# Substitutions in an antibody Fv against an AlpA family phage regulatory protein

The target is an AlpA family phage regulatory protein from Pseudomonadota.

Target sequence: MTITKSCPVSLPATGYLRLPEVLGLYPVSRSTWWAGCRSGRYPPPIKLGVRCTAWRVEDIRALIERAANAGAAT

Starting Fv, numbered sequentially along each chain: VH: QVQLVQSGAEVKKPGASVKVSCKASGYTFTDSAIHWVRQAPGQGLEWMGWIHARFDDANYAQKVQGRVTMTADTSTSTAYMDLRSLRSDDTAVYYCARYRIGIGLDVWGQGTTVTVSS VL: DIVMTQTPLSLSVTPGQPASISCKSSQSLLASDGITLLYWYLQKPGQPPQLLIYEGSNRLSGVPDRFSGSGSGTDFTLKISRVEAEDVGIYYCMQELGESGTFGQGTKVEIK

Structure prediction before any mutation:
Amino acid sequence: MTITKSCPVSLPATGYLRLPEVLGLYPVSRSTWWAGCRSGRYPPPIKLGVRCTAWRVEDIRALIERAANAGAAT
Amino acid sequence: QVQLVQSGAEVKKPGASVKVSCKASGYTFTDSAIHWVRQAPGQGLEWMGWIHARFDDANYAQKVQGRVTMTADTSTSTAYMDLRSLRSDDTAVYYCARYRIGIGLDVWGQGTTVTVSS
Amino acid sequence: DIVMTQTPLSLSVTPGQPASISCKSSQSLLASDGITLLYWYLQKPGQPPQLLIYEGSNRLSGVPDRFSGSGSGTDFTLKISRVEAEDVGIYYCMQELGESGTFGQGTKVEIK
Repeated sequence: MTITKSCPVSLPATGYLRLPEVLGLYPVSRSTWWAGCRSGRYPPPIKLGVRCTAWRVEDIRALIERAANAGAAT
Repeated sequence: QVQLVQSGAEVKKPGASVKVSCKASGYTFTDSAIHWVRQAPGQGLEWMGWIHARFDDANYAQKVQGRVTMTADTSTSTAYMDLRSLRSDDTAVYYCARYRIGIGLDVWGQGTTVTVSS
Repeated sequence: DIVMTQTPLSLSVTPGQPASISCKSSQSLLASDGITLLYWYLQKPGQPPQLLIYEGSNRLSGVPDRFSGSGSGTDFTLKISRVEAEDVGIYYCMQELGESGTFGQGTKVEIK
């Protein structure tokens, strides 16, 4: 089955990230990311249109900051 | 404030089914998963699974796989756990709990006692 | 499933004295994002469980600072620096690595 992406040509000014961008910023496997979203550990996605799934930049930033602080605490 | 309110106690016979409800308030229901945990009399906690209302998707513990269905109704902000083919060892208190992103299961329902006896 | 083993299973403590509970997992709880997916819960008599420590060592808001979590990999410890009467109950560790969670057997803490 081929999944066809259909997203708005431009993203809202509030800043949204698509899955490749999220995984580039928060380096876990694709399967780990989705498992966390579904179990509630990671922010759930928002649909911007038909077959257009994204995450709010603010939510991803908060997640990255928490992970950075946890690593620093040794 | 975040609150989970569960349905009342149930007494069932072996082979029957039970459906426990968990009504959420004080947060956006579709932002978090609801986990289900049970505790048999005098026993420890046993994780049963979770449902995420946004995905309408669930994952179940292997021990109850095939006998449980977890659903969510976004119009009423209510999660449900339906356990079928009840046995006496399904007698337990059943809890729902909200998973807070970046934290964990921070809010729990009051528990629903299900007694399975002949 | 990841097996979680707590020791001791029961602990009787003089008020004001420290208590220590060990939790060992059958595999590392360090997720690929650098977060340790280990949680501690307290179940007071007649109450639902309540979260105390998340992600190995972080206290939930409102949890007294006499509670501390430590450890890494497969070996974890919950410490209560001075046990009070309100700390009585059963303490559970839990892991959330992967899609399935599991609890330890529980440690009953009581005052003698």

Every structure and binding outcome described here comes from computational prediction, not from measurement.

## Trial 1

What happens when VH G102W is combined with VL E96S?

The pair is predicted to be about neutral, so the starting design remains the parent sequence. VH G102 grazes target R41 and R66, while VL E96 hydrogen-bonds to target R41 through its backbone, which serine could also do in principle. The variant cannot be placed reliably, so its contacts offer no explanation.

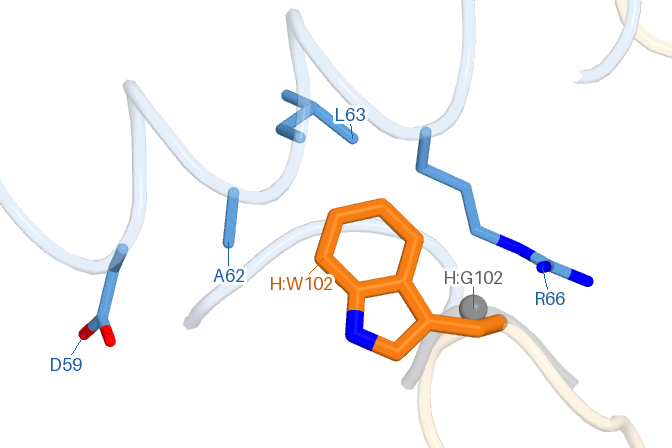
VH G102W near target D59, A62, L63 and R66, with the old side chain gray, the new one orange and target residues blue. Only one of the repeated predictions is pictured each time, with dashes for its possible hydrogen bonds; the discussion ignores those that don't recur across predictions.

## Trial 2

How does the design respond to two new aspartates, VH W50D and VL G98D?

Predicted affinity increases, and both substitutions enter the parent sequence. VH W50 lies against target R38 and S39, whereas the smaller aspartate keeps only S39. VL G98 brushes target R41, and its replacement has no consistent partner. Elsewhere, VH I101 gains packing against target R41, and VL S32 gains a hydrogen bond to the backbone of target P27. Removing bulk may let the target settle differently, or negative charge may suit this arginine-rich surface.

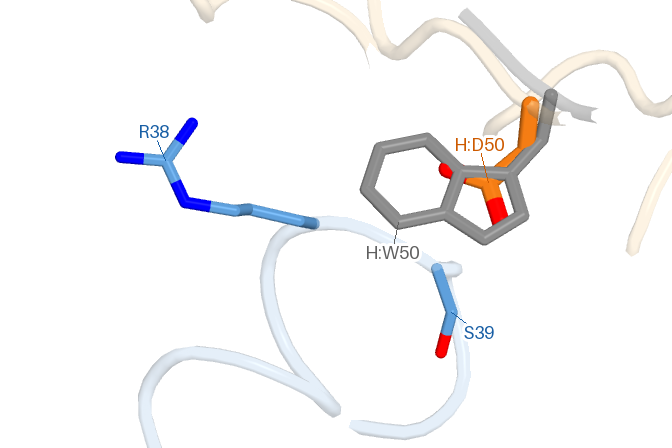
VH W50D beside target R38 and S39.

## Trial 3

What is the joint effect of VH H52Y, F55M, A58T and I101L?

Predicted affinity falls sharply, and the set is discarded. In the parent sequence, VH H52 meets target R38 and P44, VH F55 covers target W34, C37, R38 and P45, and VH I101 rests on target R41, Y42 and P43. VH A58 has no regular contact. The variant's pose is uncertain, but reshaping three packing residues at once plausibly spoils the fit.

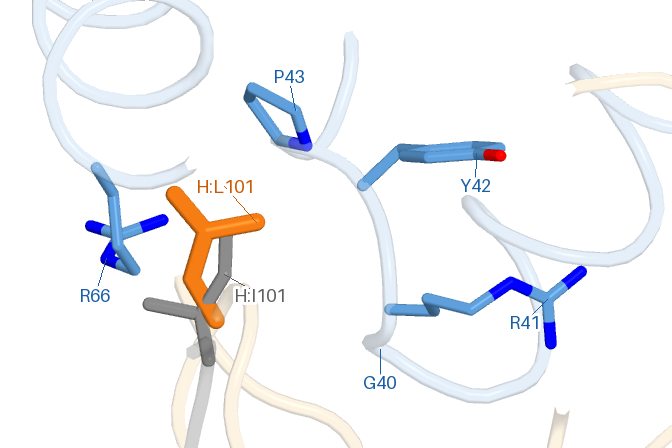
VH I101L with target G40, R41, Y42, P43 and R66.

## Trial 4

How does VH I101L fare with only VH D31K alongside it?

It scores below the parent sequence, which is retained. VH D31 only skims target P44, while VH I101 sits against target R41 through P43. No dependable complex emerges. Leucine branches farther from the backbone and may fit that stretch less well, or lysine may be unwelcome near a basic surface.

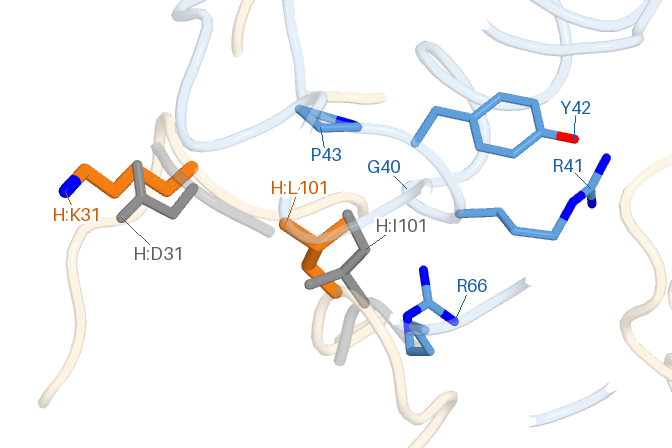
VH I101L and D31K, with target R41, Y42, P43 and R66.

## Trial 5

What follows from VH F55D together with VL E55Y?

The predicted effect is strongly negative, and neither is kept. VL E55 makes no sustained target contact, so suspicion falls on VH F55, whose ring lies against target W34, C37, R38 and P45. A short, charged aspartate should cover that largely nonpolar patch poorly, although the variant gives no reliable structure to confirm this.

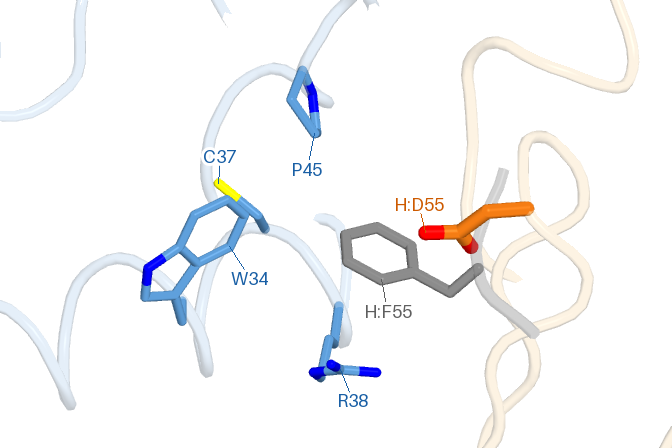
VH F55D overlaid on the parent sequence's pose, near target W34, C37, R38 and P45.

## Trial 6

What if two aspartates become methionines, through VH D31M and VL D33M?

Predicted affinity decreases greatly, leaving the parent sequence in place. VH D31 is peripheral, but VL D33 hydrogen-bonds to target Y26 and Y42 and also packs against Y26. Methionine cannot match a carboxylate as a partner for tyrosine hydroxyls. That is a likely cause, though the new binding geometry is unresolved.

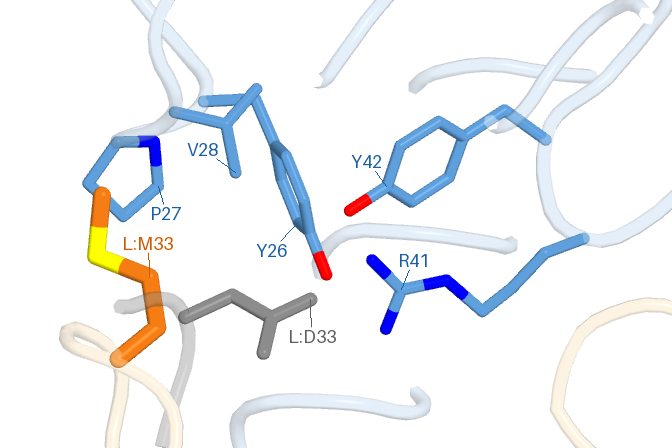
VL D33M superimposed on the parent sequence's pose, with target Y26, P27, V28, R41 and Y42.

## Trial 7

Where do VH D31E and R54G leave the design?

The pair is predicted to be deleterious and is dropped. VH R54 lies along target P44 and hydrogen-bonds to the backbone of target P45. Glycine has no side chain for either role and may loosen the loop, whereas VH D31E merely lengthens an acid at the edge. Without a trustworthy pose, blaming the glycine remains an inference.

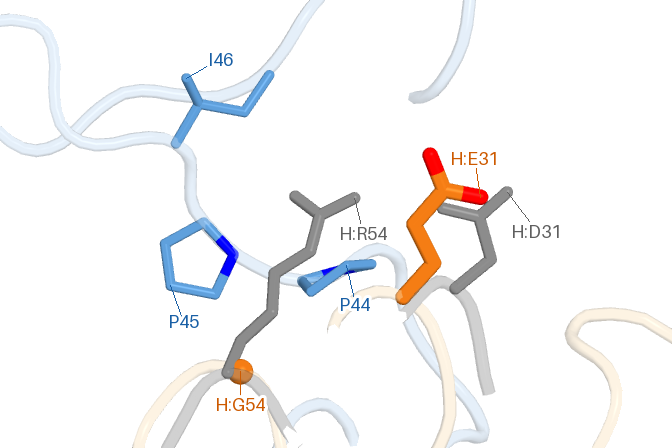
VH R54G and D31E, with target P44, P45 and I46.

## Trial 8

What comes of pairing VH F55K with VH D57N?

Predicted affinity falls, so the parent sequence stands. Both original residues engage target R38, VH F55 by packing and VH D57 by a salt bridge. Asparagine removes the complementary charge, and lysine puts a potentially repulsive one in place of the ring. Either could hurt, but the variant's contacts are undetermined.

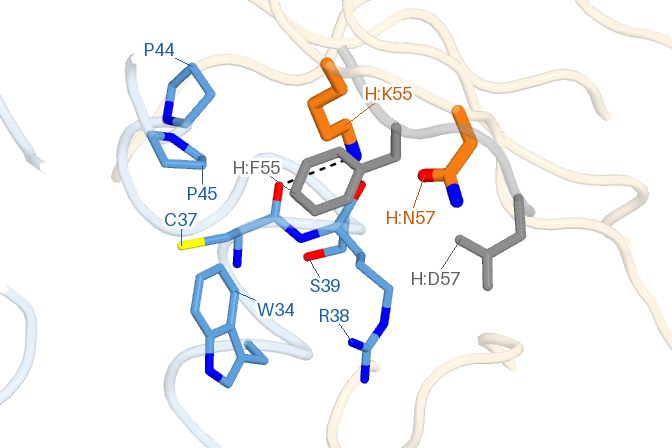
VH F55K and D57N beside target W34, C37, R38 and P45.

## Trial 9

How do VH D31S and G102L perform with VL D33E and L37I?

The variant scores far below the parent sequence and is set aside. It has no well-defined pose, and several causes are possible. Leucine may crowd the spot where VH G102 approaches target R66. Glutamate may misalign the hydrogen bonds from VL D33 to target Y26 and Y42, and isoleucine may alter how VL position 37 meets target R41.

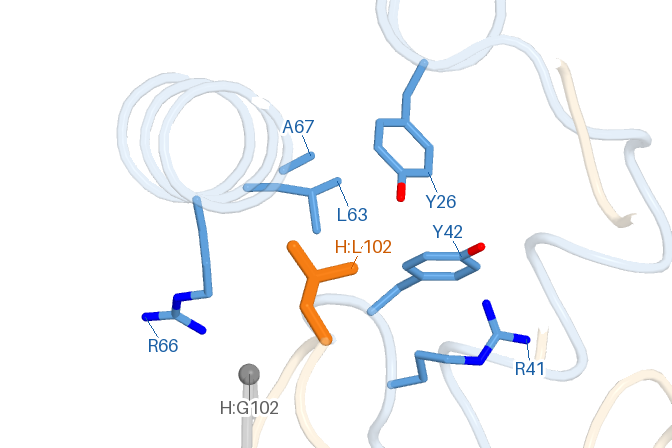
VH G102L among target Y26, R41, Y42, L63, R66 and A67.

## Trial 10

What does VL D33E do when its companion is VH D57S?

The predicted effect is negative, and the parent sequence is unchanged. Serine cannot reproduce the salt bridge from VH D57 to target R38. Glutamate preserves the charge of VL D33, but its extra methylene may overshoot target Y26 and Y42. The modelled complex is too uncertain to distinguish these explanations.

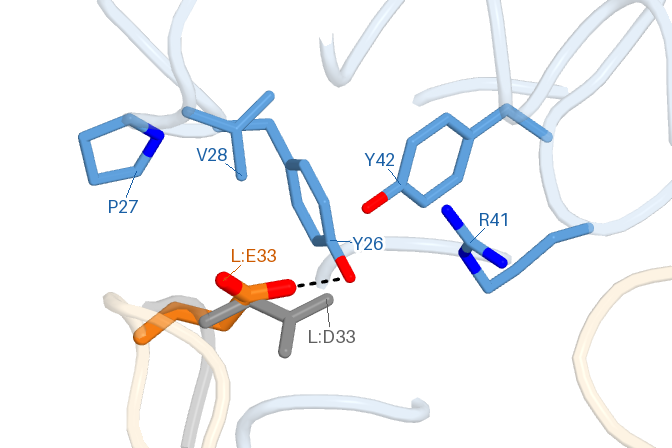
VL D33E near target Y26, P27, V28, R41 and Y42.

## Trial 11

What is the result of the neighboring substitutions VH I101R and G102S?

Predicted affinity decreases, and neither is carried forward. VH I101 offers a compact nonpolar surface to target R41, Y42 and P43, while VH G102 just reaches target R66. An arginine here might both pack poorly and repel the target's arginines, though no convincing pose is available to show it.

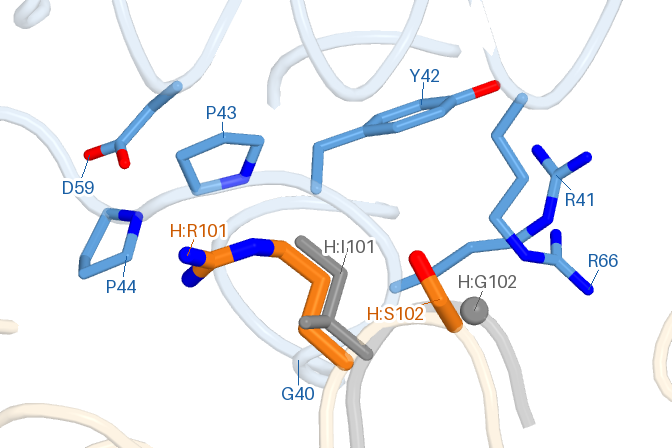
VH I101R and G102S, with target R41, Y42, P43, D59 and R66.

## Trial 12

How does the combination of VH H52D and VL I35Y compare?

It is predicted to be highly deleterious and is rejected. VH H52 packs against target R38 and P44, and VL I35 against A67 in a target helix. Aspartate may lose the ring's packing despite its attraction to arginine, and tyrosine may be too large beside the helix. The variant's own placement is unclear.

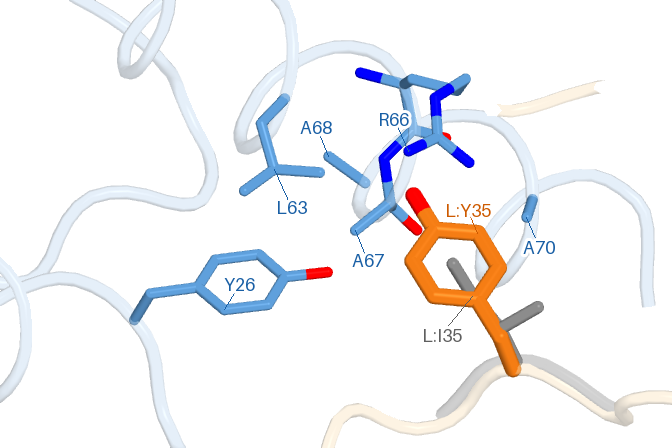
VL I35Y laid onto the parent sequence's pose, near target Y26, L63, R66, A67 and A70.

## Trial 13

What happens with VH D50P and Y99R plus VL L37G and G56L?

Predicted affinity rises substantially, and all four join the parent sequence. VH P50 keeps the contact with target S39, and VH R99 lies against target G40 and R41 as the tyrosine does. VL G37 gives up leucine's contact with target R41, while VL position 56 has no stable contact before or after. The backbone of VL L97 gains a hydrogen bond to target R41.

These modest changes do not fully explain so large a gain, and no single substitution can be credited. The space around target R41 may be better shaped, and VH position 50 apparently does not require a negative charge.

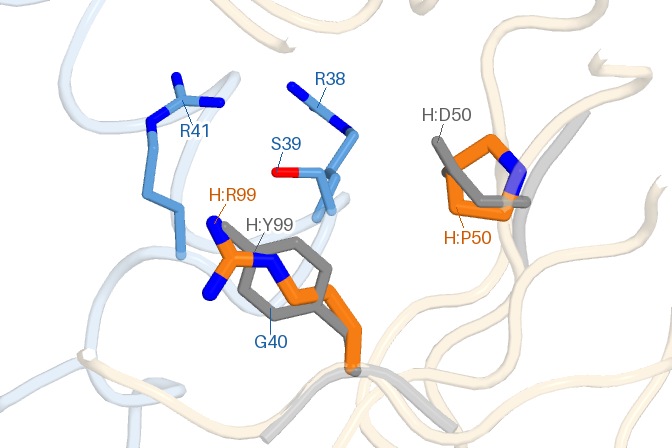
VH Y99R and D50P beside target R38, S39, G40 and R41.

## Trial 14

What do VH F55G and R99E do to this parent sequence?

Predicted affinity falls steeply, and both are discarded. Glycine removes the ring that covers target W34, C37, R38 and P45. Glutamate shortens the side chain beside target G40 and R41 and reverses its charge. The variant cannot be positioned with confidence, but any attraction to target R41 seems insufficient to offset the likely loss of packing.

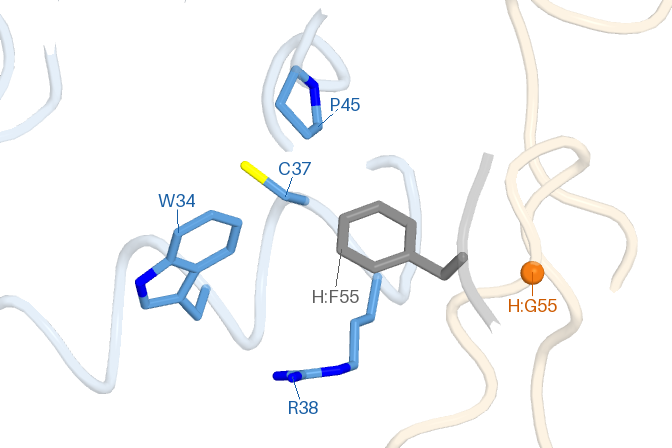
VH F55G mapped onto the parent sequence's pose, with target W34, C37, R38 and P45.

## Trial 15

How do VL S32I and I35V affect the design?

The variant scores below the parent sequence and is not adopted. VL S32 hydrogen-bonds to the backbone of target P27, and isoleucine exchanges that bond for packing against target V28. VL V35 still meets target A67, with a smaller side chain. The new nonpolar contact probably fails to repay the lost hydrogen bond, the reduced bulk, or both.

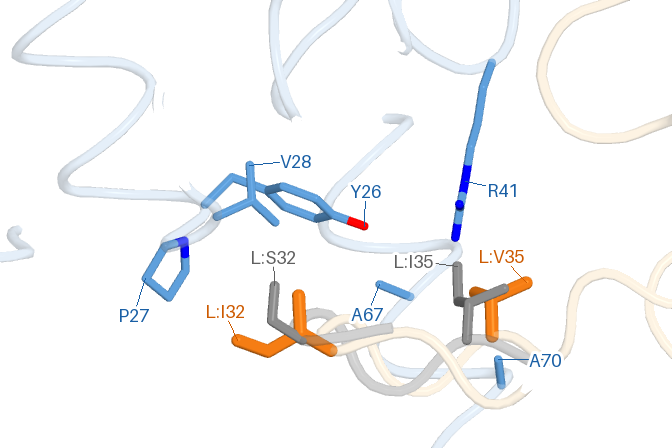
VL I35V and S32I near target P27, V28, A67 and A70.

## Trial 16

What follows when VL E96L and E99Q remove two negative charges?

The predicted effect is positive, and this variant becomes the parent sequence. VL E96 lightly touches target S39 and R41, whereas leucine has no persistent contact. At VL position 99, packing against target A35 fades to a graze.

The gains appear elsewhere. VH R99 hydrogen-bonds to target S39, VL D33 forms a salt bridge with target R41, and VL D98 settles against target A35, although the backbone bond from VL L97 to target R41 is lost. The pair may act indirectly, by letting neighboring residues rearrange.

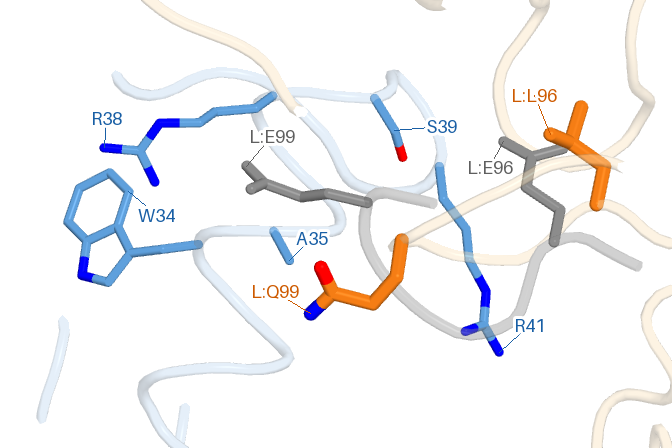
VL E99Q and E96L, with target W34, A35, R38, S39 and R41.

## Trial 17

What is the effect of two new tyrosines, VH I101Y and VL S32Y?

Predicted affinity decreases markedly, so neither is retained. VH Y101 keeps the contacts with target R41, Y42 and P43 and also reaches target L63, hydrogen-bonding to its backbone. VL Y32 lies against target P27 and V28 but lacks serine's hydrogen bond. VH H52 gains packing with target R38, and a close approach of like charges between VH R99 and target R41 disappears.

However, VL D33 loses its hydrogen bond to target Y42. The bulky rings may disturb polar contacts that matter more than the added packing.

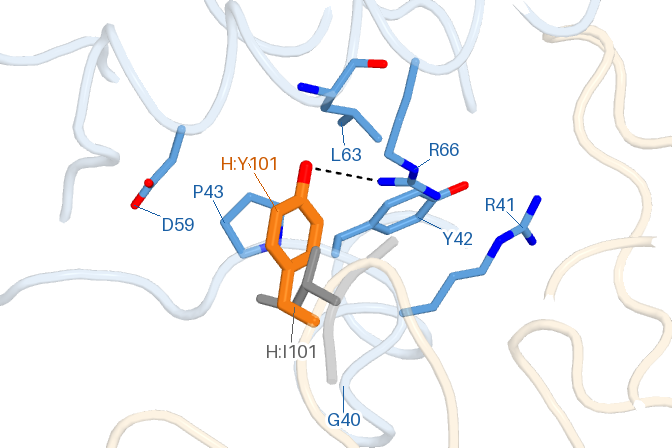
VH I101Y among target R41, Y42, P43, L63 and R66.

## Trial 18

How does the design fare with VL D98L and Q99V?

The pair is predicted to be deleterious, and the parent sequence is kept. By this stage VL D98 both rests against target A35 and forms a salt bridge with target R41. Leucine trades these for contact with target T32. VL position 99 only skims target A35 either way, making the lost salt bridge the likelier cause.

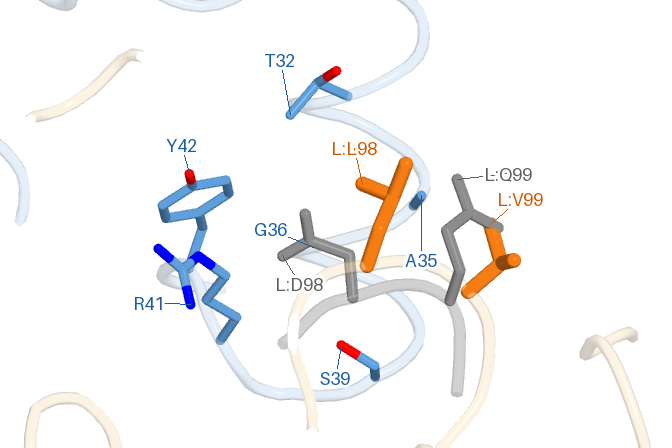
VL D98L and Q99V near target T32, A35, S39 and R41.

## The resulting design and what the target favors

The best design is the one from trial 16: VH: QVQLVQSGAEVKKPGASVKVSCKASGYTFTDSAIHWVRQAPGQGLEWMGPIHARFDDANYAQKVQGRVTMTADTSTSTAYMDLRSLRSDDTAVYYCARRRIGIGLDVWGQGTTVTVSS VL: DIVMTQTPLSLSVTPGQPASISCKSSQSLLASDGITGLYWYLQKPGQPPQLLIYELSNRLSGVPDRFSGSGSGTDFTLKISRVEAEDVGIYYCMQLLDQSGTFGQGTKVEIK

It carries VH W50P and Y99R with VL L37G, G56L, E96L, G98D and E99Q. Its predicted affinity is far above that of the start, and its interface is modelled with moderate confidence.

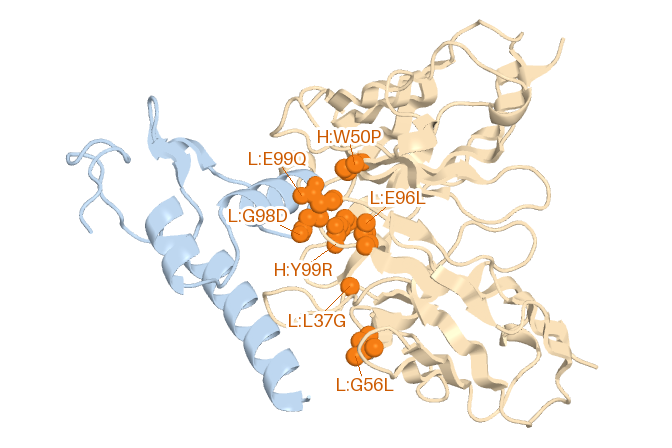
The whole final complex, with the target pale blue, the binder pale orange and side chains that differ from the start as orange spheres.

Because every trial combines substitutions, the preferences of individual positions are inferred. For packing, the predictions favor phenylalanine at VH 55 against target W34, C37, R38 and P45, and isoleucine both at VH 101 against target R41 through P43 and at VL 35 against target A67. VH H52 and R54 cover target P44, with the arginine also bonding to the backbone of target P45.

They also favor short, well-placed polar side chains. VH D57 pairs with target R38, VL D33 and D98 pair with target R41, and VL D33 additionally bonds to target Y26 and Y42. VL S32 and VH H35 reach the target backbone at P27 and S39, respectively. Around target S39 through R41, the preferred combination has a residue smaller than tryptophan at VH 50 and arginine at VH 99, despite the nearby like charge. VL 96 and 99 can be uncharged, so where an acid sits appears to matter more than overall charge.

The predictions argue against removing the VH F55 ring, neutralizing the salt-bridging aspartates, lengthening VL D33, reshaping VH I101, or exchanging the hydrogen bond of VL S32 for bulk.